# Designing a nanobody against a YdhG-like protein

How does a binder grip a surface where oily and charged groups lie side by side? This largely helical site on a YdhG-like domain-containing protein from Alphaproteobacteria mixes aromatic rings with acids, arginines and histidines. Covering the rings is generally favorable, but burying a charge costs energy unless a partner replaces the lost water.

Target sequence: MTLDGIPGPVRAVIDGYPPQAREGVLALRGLILEVAGRLPEVGPLDETLKWGQPAYLPRRPRTGSTLRVGLHKGAQFALFAHCQTSIISDYAQAFPAWDRLDGNRAVLFDTPGQVEPERLSHLVRHALTYHL

Starting nanobody: QVQLVESGGGLVQAGGSLRLSCAASGYLDSYDFVGWFRQAPGKEREGVAAMNTATGKTLYADSVKGRFTISRDKGKNTVYLQMDSLKPEDTATYYCAAWGIGPDGKLYIQWGQGTQVTVSS

The two are predicted to dock like this:
Amino acid sequence: MTLDGIPGPVRAVIDGYPPQAREGVLALRGLILEVAGRLPEVGPLDETLKWGQPAYLPRRPRTGSTLRVGLHKGAQFALFAHCQTSIISDYAQAFPAWDRLDGNRAVLFDTPGQVEPERLSHLVRHALTYHL
Amino acid sequence: QVQLVESGGGLVQAGGSLRLSCAASGYLDSYDFVGWFRQAPGKEREGVAAMNTATGKTLYADSVKGRFTISRDKGKNTVYLQMDSLKPEDTATYYCAAWGIGPDGKLYIQWGQGTQVTVSS
């Protein structure tokens, strides 16, 4: 385990990102863990890699759907939800036109400052509690 | 669930002001956010302003930032939208809403019936 609590394989991937993307991904990671910590029904998240990207799995117990963070072809970095869930589409209904989106699968960011914690915490809580 | 009733819309000249009110029946703090949306004819509904019910922190669309202010009077169970420096492009039906993620993990949105704001040039 690293000094910041990031598992070695996940840290290696994040450390390889361009500086703006790395800062943004760490901000998203911090937000995900902070939200999980405020939800007693959500146990410890599994932090792993899925499709080569940092992934946060609420499966002990399985309360929700996996979130991923990482690079995106159309942006500097992104927050990904499973495309068959309603997480991204419901976020778009609650906060229409506030963020740039990739269909039902991602919220897109060009700078770390675009990670707005009030509305994104709502998305993260939705994902982590999706199966309650 | 809550019922929301908007008032305060009308016709106003560009540069003028209006204050919208949203009277709620029921407990707004059971929702994550309360706020205002608008929809002009032929356009998609867009968010205007929102307030986190737990923290009171406010969010604004870029198009209204600095001109509109959302506020809440908990004693009257009422949400307000103060609209200053109005422009013709602010013309729309304005909706009060309360929304949040329920215990089943689904998004719930309660809508008011809307109030018309028309800004003449």

Nothing here has been measured; all structures and effects on binding are computed. Residues are numbered sequentially along each chain, without an antibody numbering scheme. Every edit is to the nanobody, and each variant is built from and compared with the reference, the best design so far.

## Variant 1: G100T

What happens when threonine replaces glycine in the binder's CDR3 loop?

Prediction: Computed binding goes down sharply, so the starting design remains the reference. Binder G100 only grazes target H122, yet with threonine the nanobody cannot be reliably placed. Glycine may be needed for its small size or its backbone freedom.

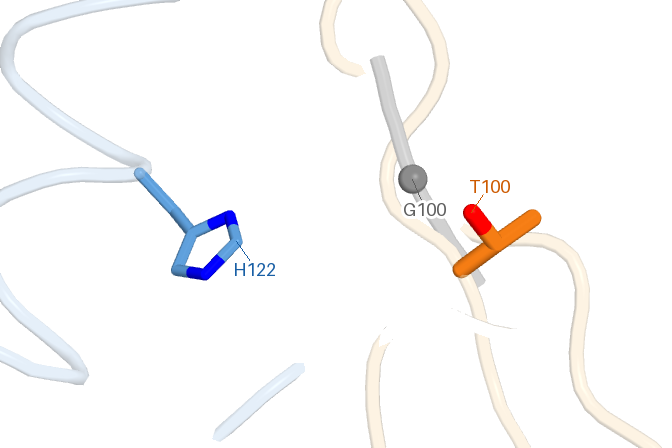
G100T beside target H122, with the old side chain gray, the new one orange and the target blue. Throughout, dashed lines are the polar contacts of just the one model drawn; the discussion ignores those that don't recur across predictions.

## Variant 2: G100R

How does a long, positively charged arginine fare at the same position?

Prediction: G100R is a far poorer predicted binder and is dropped. Where glycine sits lightly against target H122, arginine yields no dependable arrangement. It lacks threonine's branch near the backbone, so branching alone is unlikely to be the trouble.

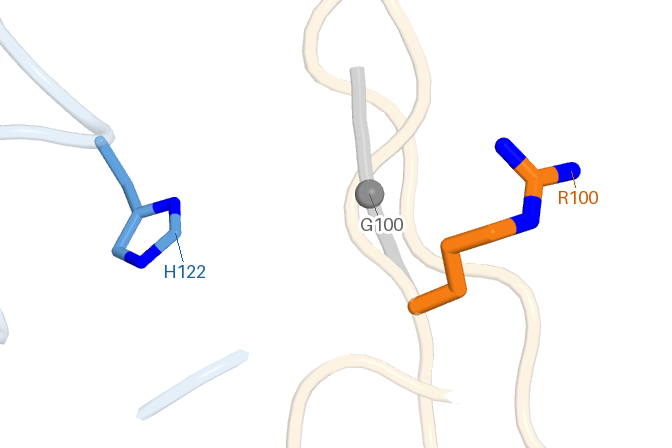
G100R with target H122.

## Variant 3: F33W

What follows from enlarging a CDR1 phenylalanine to tryptophan?

Prediction: The modelled interface deteriorates severely, and phenylalanine stays. Binder F33 nestles against target F95 and H122, a ring among rings. The variant has no trustworthy placement, perhaps because the larger indole does not fit there.

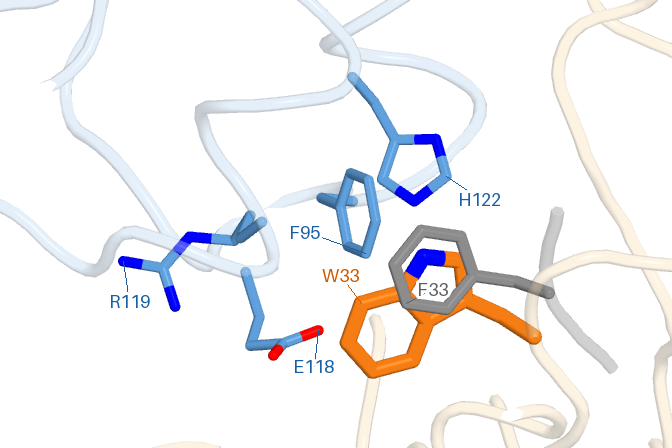
F33W among target F95, E118, R119 and H122.

## Variant 4: G100N

Can asparagine, which often adopts glycine-like backbone angles, stand in for the CDR3 glycine?

Prediction: G100N is expected to reduce affinity greatly and is discarded. Glycine's faint contact with target H122 again gives way to an uncertain complex. With threonine, arginine and asparagine faring alike, there may be little room for a side chain.

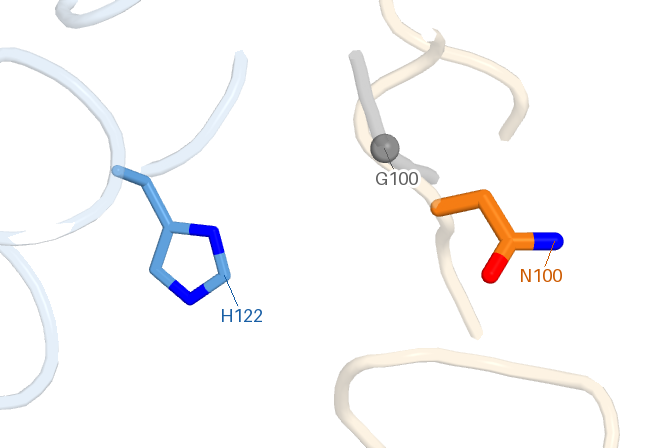
G100N next to target H122.

## Variant 5: K106I/I109L

What if a CDR3 lysine becomes isoleucine while a nearby isoleucine becomes leucine?

Prediction: The pair is predicted to impair binding severely, and neither edit is kept. In the reference, binder K106 has no lasting target contact and binder I109 just brushes target Q93. The variant cannot be placed with confidence. These sparse contacts do not explain the loss, and neither edit can be singled out.

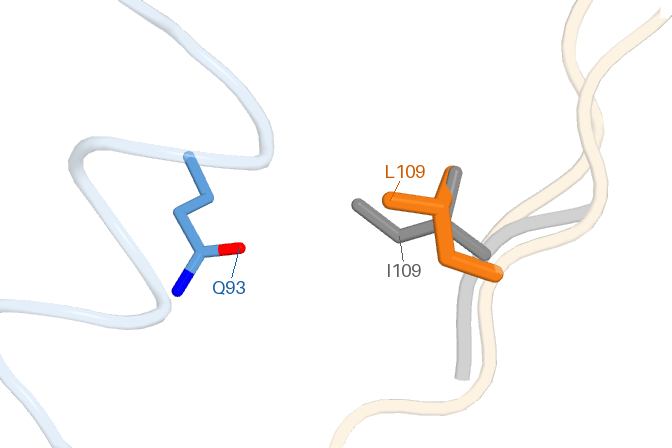
I109L near target Q93, with the variant laid onto the earlier design's pose.

## Variant 6: G105S

What does a small hydroxyl side chain do in place of another CDR3 glycine?

Prediction: Computed binding goes up, and G105S enters the reference. The backbone hydrogen bond to target H126 persists, while serine adds a hydrogen bond to the backbone of target Y130 and rests against that residue. This extra anchoring probably explains the gain. Elsewhere, binder L59 now meets target R119.

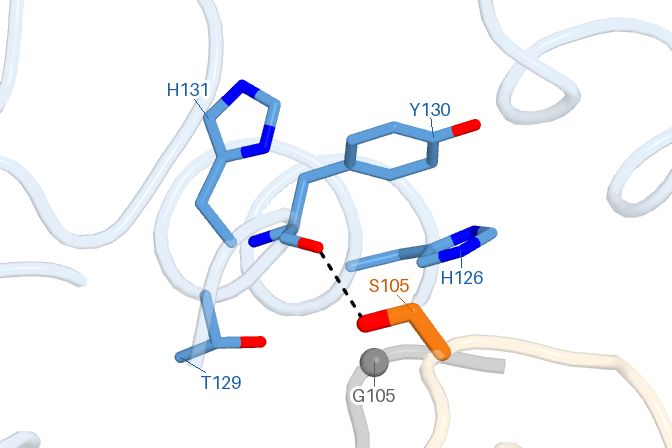
G105S with target H126, T129, Y130 and H131.

## Variant 7: N52D

Does it matter if a CDR2 amide becomes an acid of similar shape?

Prediction: N52D is a much poorer predicted binder, so asparagine is retained. Binder N52 hydrogen-bonds to target E118, whereas the variant finds no convincing position. Aspartate lacks the amide's donor group and would probably repel the glutamate.

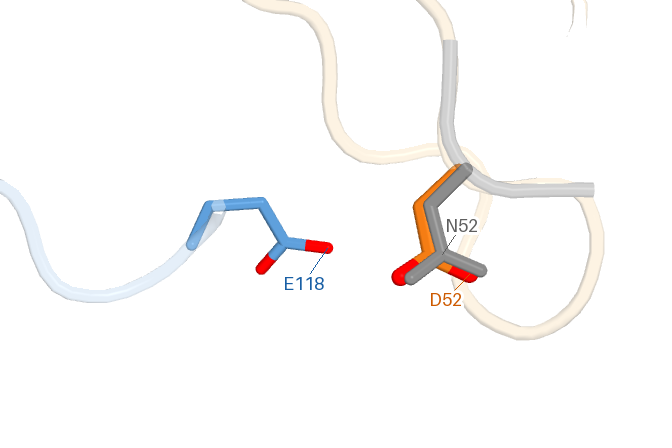
N52D beside target E118.

## Variant 8: T55S/S105G

What results from trimming a CDR2 threonine to serine while returning the CDR3 serine to glycine?

Prediction: The modelled interface deteriorates, and the reference stands. Either residue at binder position 55 only skims target E118. Binder G105 keeps the backbone bond to target H126 but loses the contacts with target Y130, although binder I101 gains contact with target R125. Given variant 6, losing S105 is a likely cause, but T55S may contribute.

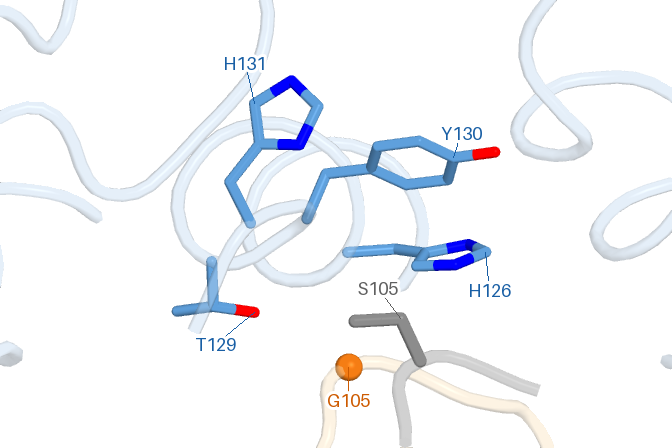
S105G with target H126, T129, Y130 and H131.

## Variant 9: L59I

How much does the branch point of a CDR2 leucine matter?

Prediction: L59I is expected to reduce affinity and is set aside. Leucine lies against target W98, E116, E118 and R119. Isoleucine loses E116 and R119 while reaching target F95, and binder K57 gains a salt bridge to target E118. The additions apparently do not make up for leucine's fit.

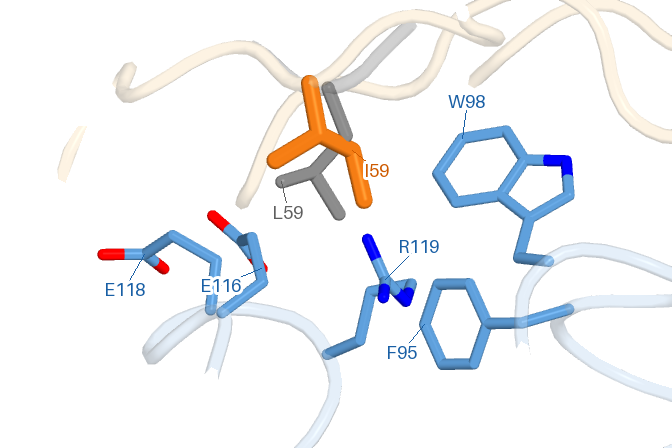
L59I among target F95, W98, E116, E118 and R119.

## Variant 10: I101Q

What is the effect of polar glutamine in place of a CDR3 isoleucine?

Prediction: Computed binding goes down, so isoleucine stays. Binder I101 contacts target H122 and H126, but glutamine keeps only H126, and binder S105 loses its hold on target Y130. New contacts arise with target Q93, A94 and P96, suggesting that the nanobody shifts once its nonpolar fit against the histidines is disturbed.

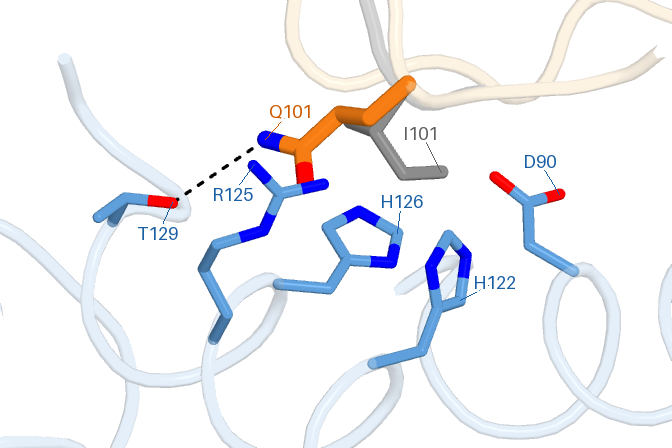
I101Q with target D90, H122, R125, H126 and T129.

## Variant 11: L59E

How does negatively charged glutamate compare with the CDR2 leucine?

Prediction: L59E is predicted to impair binding greatly and is not adopted. Leucine's neighbors include target W98, E116 and E118, and no reliable complex emerges with glutamate. Despite target R119 nearby, it probably suffers repulsion from the acids while covering the tryptophan poorly.

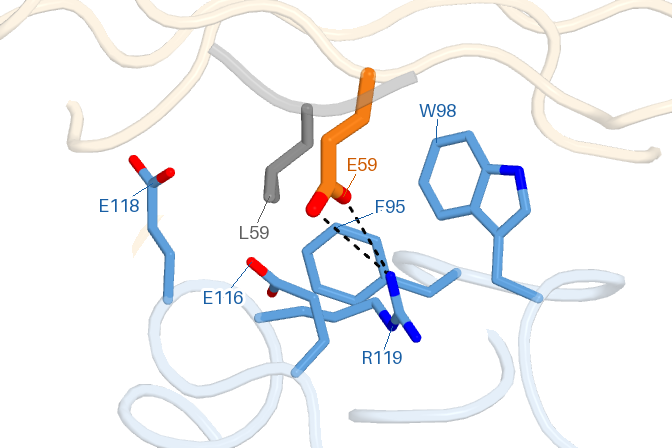
L59E among target F95, W98, E116, E118 and R119.

## Variant 12: T55G

What if the CDR2 threonine loses its side chain altogether?

Prediction: T55G is a poorer predicted binder, leaving the reference unchanged. The glancing contact with target E118 disappears, and binder L59 parts from target R119. Threonine may help hold CDR2 in shape, a role that flexible glycine would fill less well.

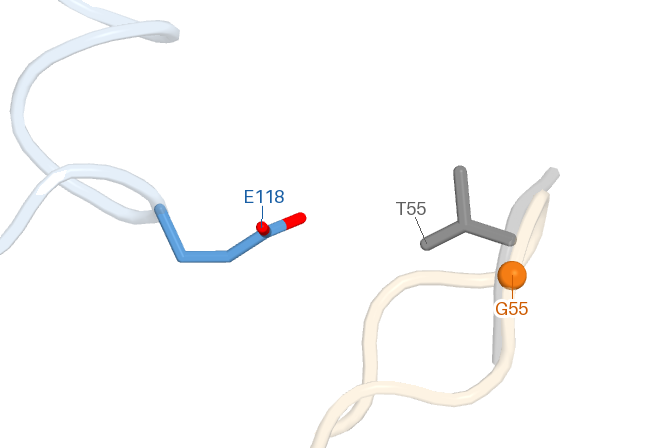
T55G near target E118.

## Variant 13: S105T/L107V

How does CDR3 respond to threonine and valine, both branched near the backbone?

Prediction: Computed binding goes down steeply, and both edits are dropped. In the reference, binder S105 bonds to target H126 and Y130, while binder L107 leans on target D90 and Q93. The variant's placement is uncertain. Threonine's extra methyl could crowd its neighbors, or valine could fall short; the effects cannot be separated.

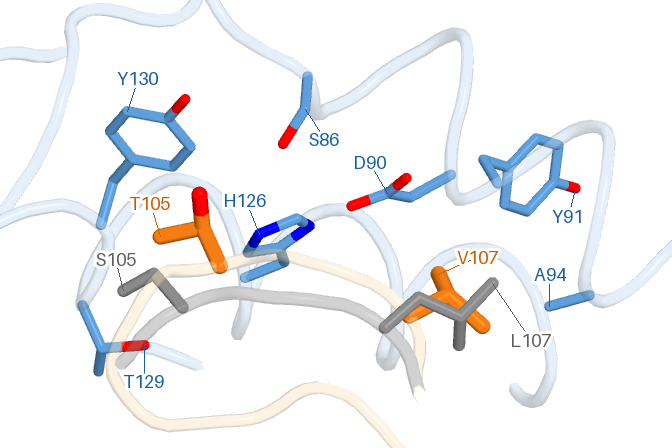
S105T/L107V laid onto the earlier design's pose, with target S86, D90, Y91, A94, H126, T129 and Y130.

## Variant 14: L107N

What happens when that CDR3 leucine alone changes, this time to asparagine?

Prediction: L107N is expected to reduce affinity substantially, so leucine remains. Its contacts with target D90 and Q93 give way to a poorly defined complex. Although those neighbors are polar, this stretch of helix seems to favor a nonpolar side chain with leucine's reach.

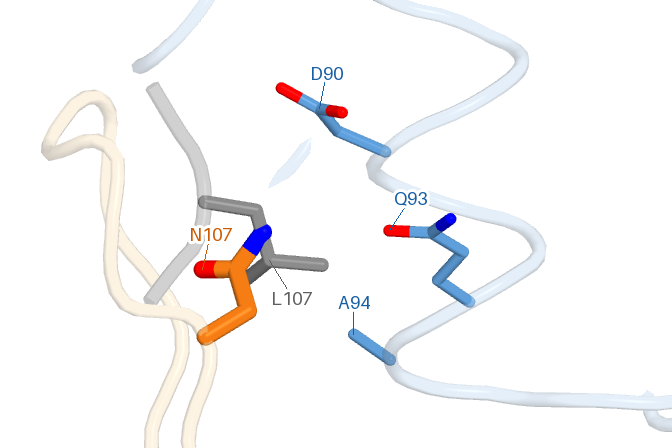
L107N with target D90, Q93 and A94.

## Variant 15: I101T

Can threonine, which shares isoleucine's branch point, take its place in CDR3?

Prediction: The modelled interface deteriorates greatly, and the edit is rejected. Isoleucine spans target H122 and H126, while threonine leaves the binding position in doubt. Together with I101Q, this suggests that nonpolar bulk matters here and that branching is not enough.

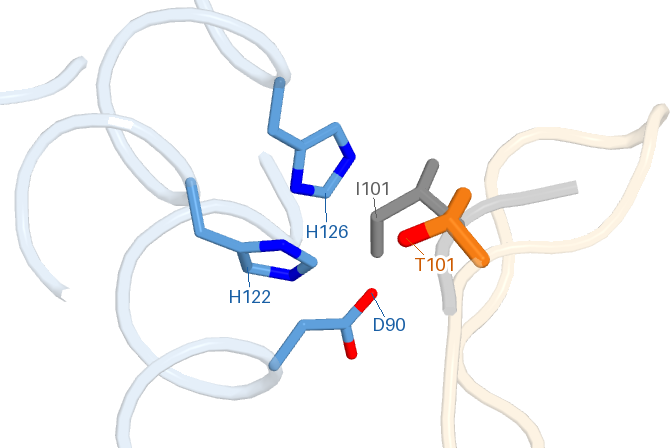
I101T with target D90, H122 and H126.

## Variant 16: F33N

How does a small amide fare in place of the CDR1 phenyl ring?

Prediction: F33N is a far poorer predicted binder and is not carried forward. In the current reference, binder F33 touches target F95, E118 and H122; the variant has no credible placement. Since tryptophan also fares badly, both the size and the nonpolar character of phenylalanine appear important.

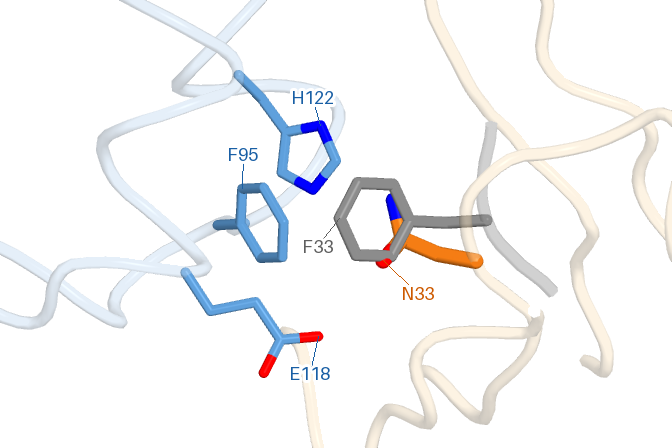
F33N among target F95, E118 and H122.

## Variant 17: K106R/Y108N

What comes of changing lysine to arginine and tyrosine to asparagine in CDR3?

Prediction: The pair is predicted to improve binding, and both edits join the reference. Neither original residue engages the target steadily, nor does the new N108. Binder R106, however, forms a salt bridge with target D90 and lies against target S86, hydrogen-bonding to it. Binder L107 also gains a backbone hydrogen bond to target D90. Arginine's broad guanidinium group plausibly suits this acid and hydroxyl, but no variant separates its contribution from that of Y108N.

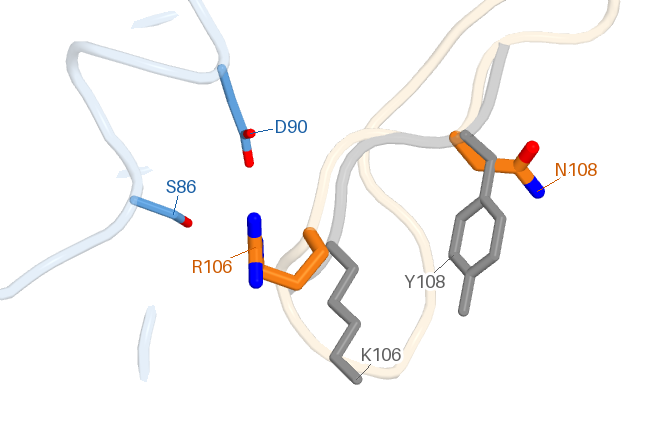
K106R/Y108N with target S86 and D90.

## Variant 18: P103H

What if histidine replaces a rigid CDR3 proline?

Prediction: P103H is expected to enhance affinity and is kept. Both proline and histidine make only marginal contact with target L132, so the contacts do not explain the gain. Releasing proline's backbone constraint may let the loop settle differently.

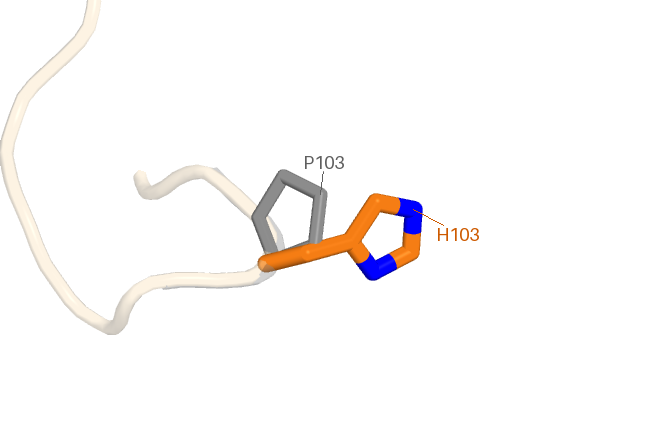
P103H, with no target residue close enough to be drawn.

## The resulting design and what the target favors

The best design is variant 18, which carries P103H/G105S/K106R/Y108N. It is a far better predicted binder than the starting nanobody, and its interface is modelled with confidence.

Final sequence: QVQLVESGGGLVQAGGSLRLSCAASGYLDSYDFVGWFRQAPGKEREGVAAMNTATGKTLYADSVKGRFTISRDKGKNTVYLQMDSLKPEDTATYYCAAWGIGHDSRLNIQWGQGTQVTVSS

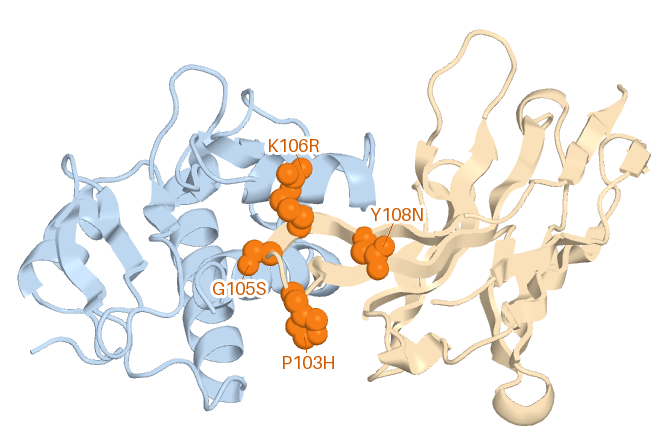
The whole final complex, with the target pale blue, the binder pale orange and side chains that differ from the start as orange spheres.

The predictions favor closely fitted nonpolar side chains on the binder: F33 against target F95 and H122, L59 against target W98, I101 across target H122 and H126, and L107 along target D90, Q93 and A94. Binder F37 and W99, never edited, extend this surface over target P96 and A94.

Around these, they favor complementary polar groups. Binder N52 offers a neutral donor to target E118, S105 offers a small hydroxyl to the backbone of target Y130, and the unedited D32 pairs with target R125. Binder R106, introduced together with N108, reaches target S86 and D90. The binder also does best in the models with glycine at 100, threonine at 55 and histidine at 103, although each makes little contact.

The predictions argue against adding bulk at binder position 100, resizing the ring at 33, moving the branch at 59, making 101 or 107 polar, or placing an acid at 52 or 59 near target E118.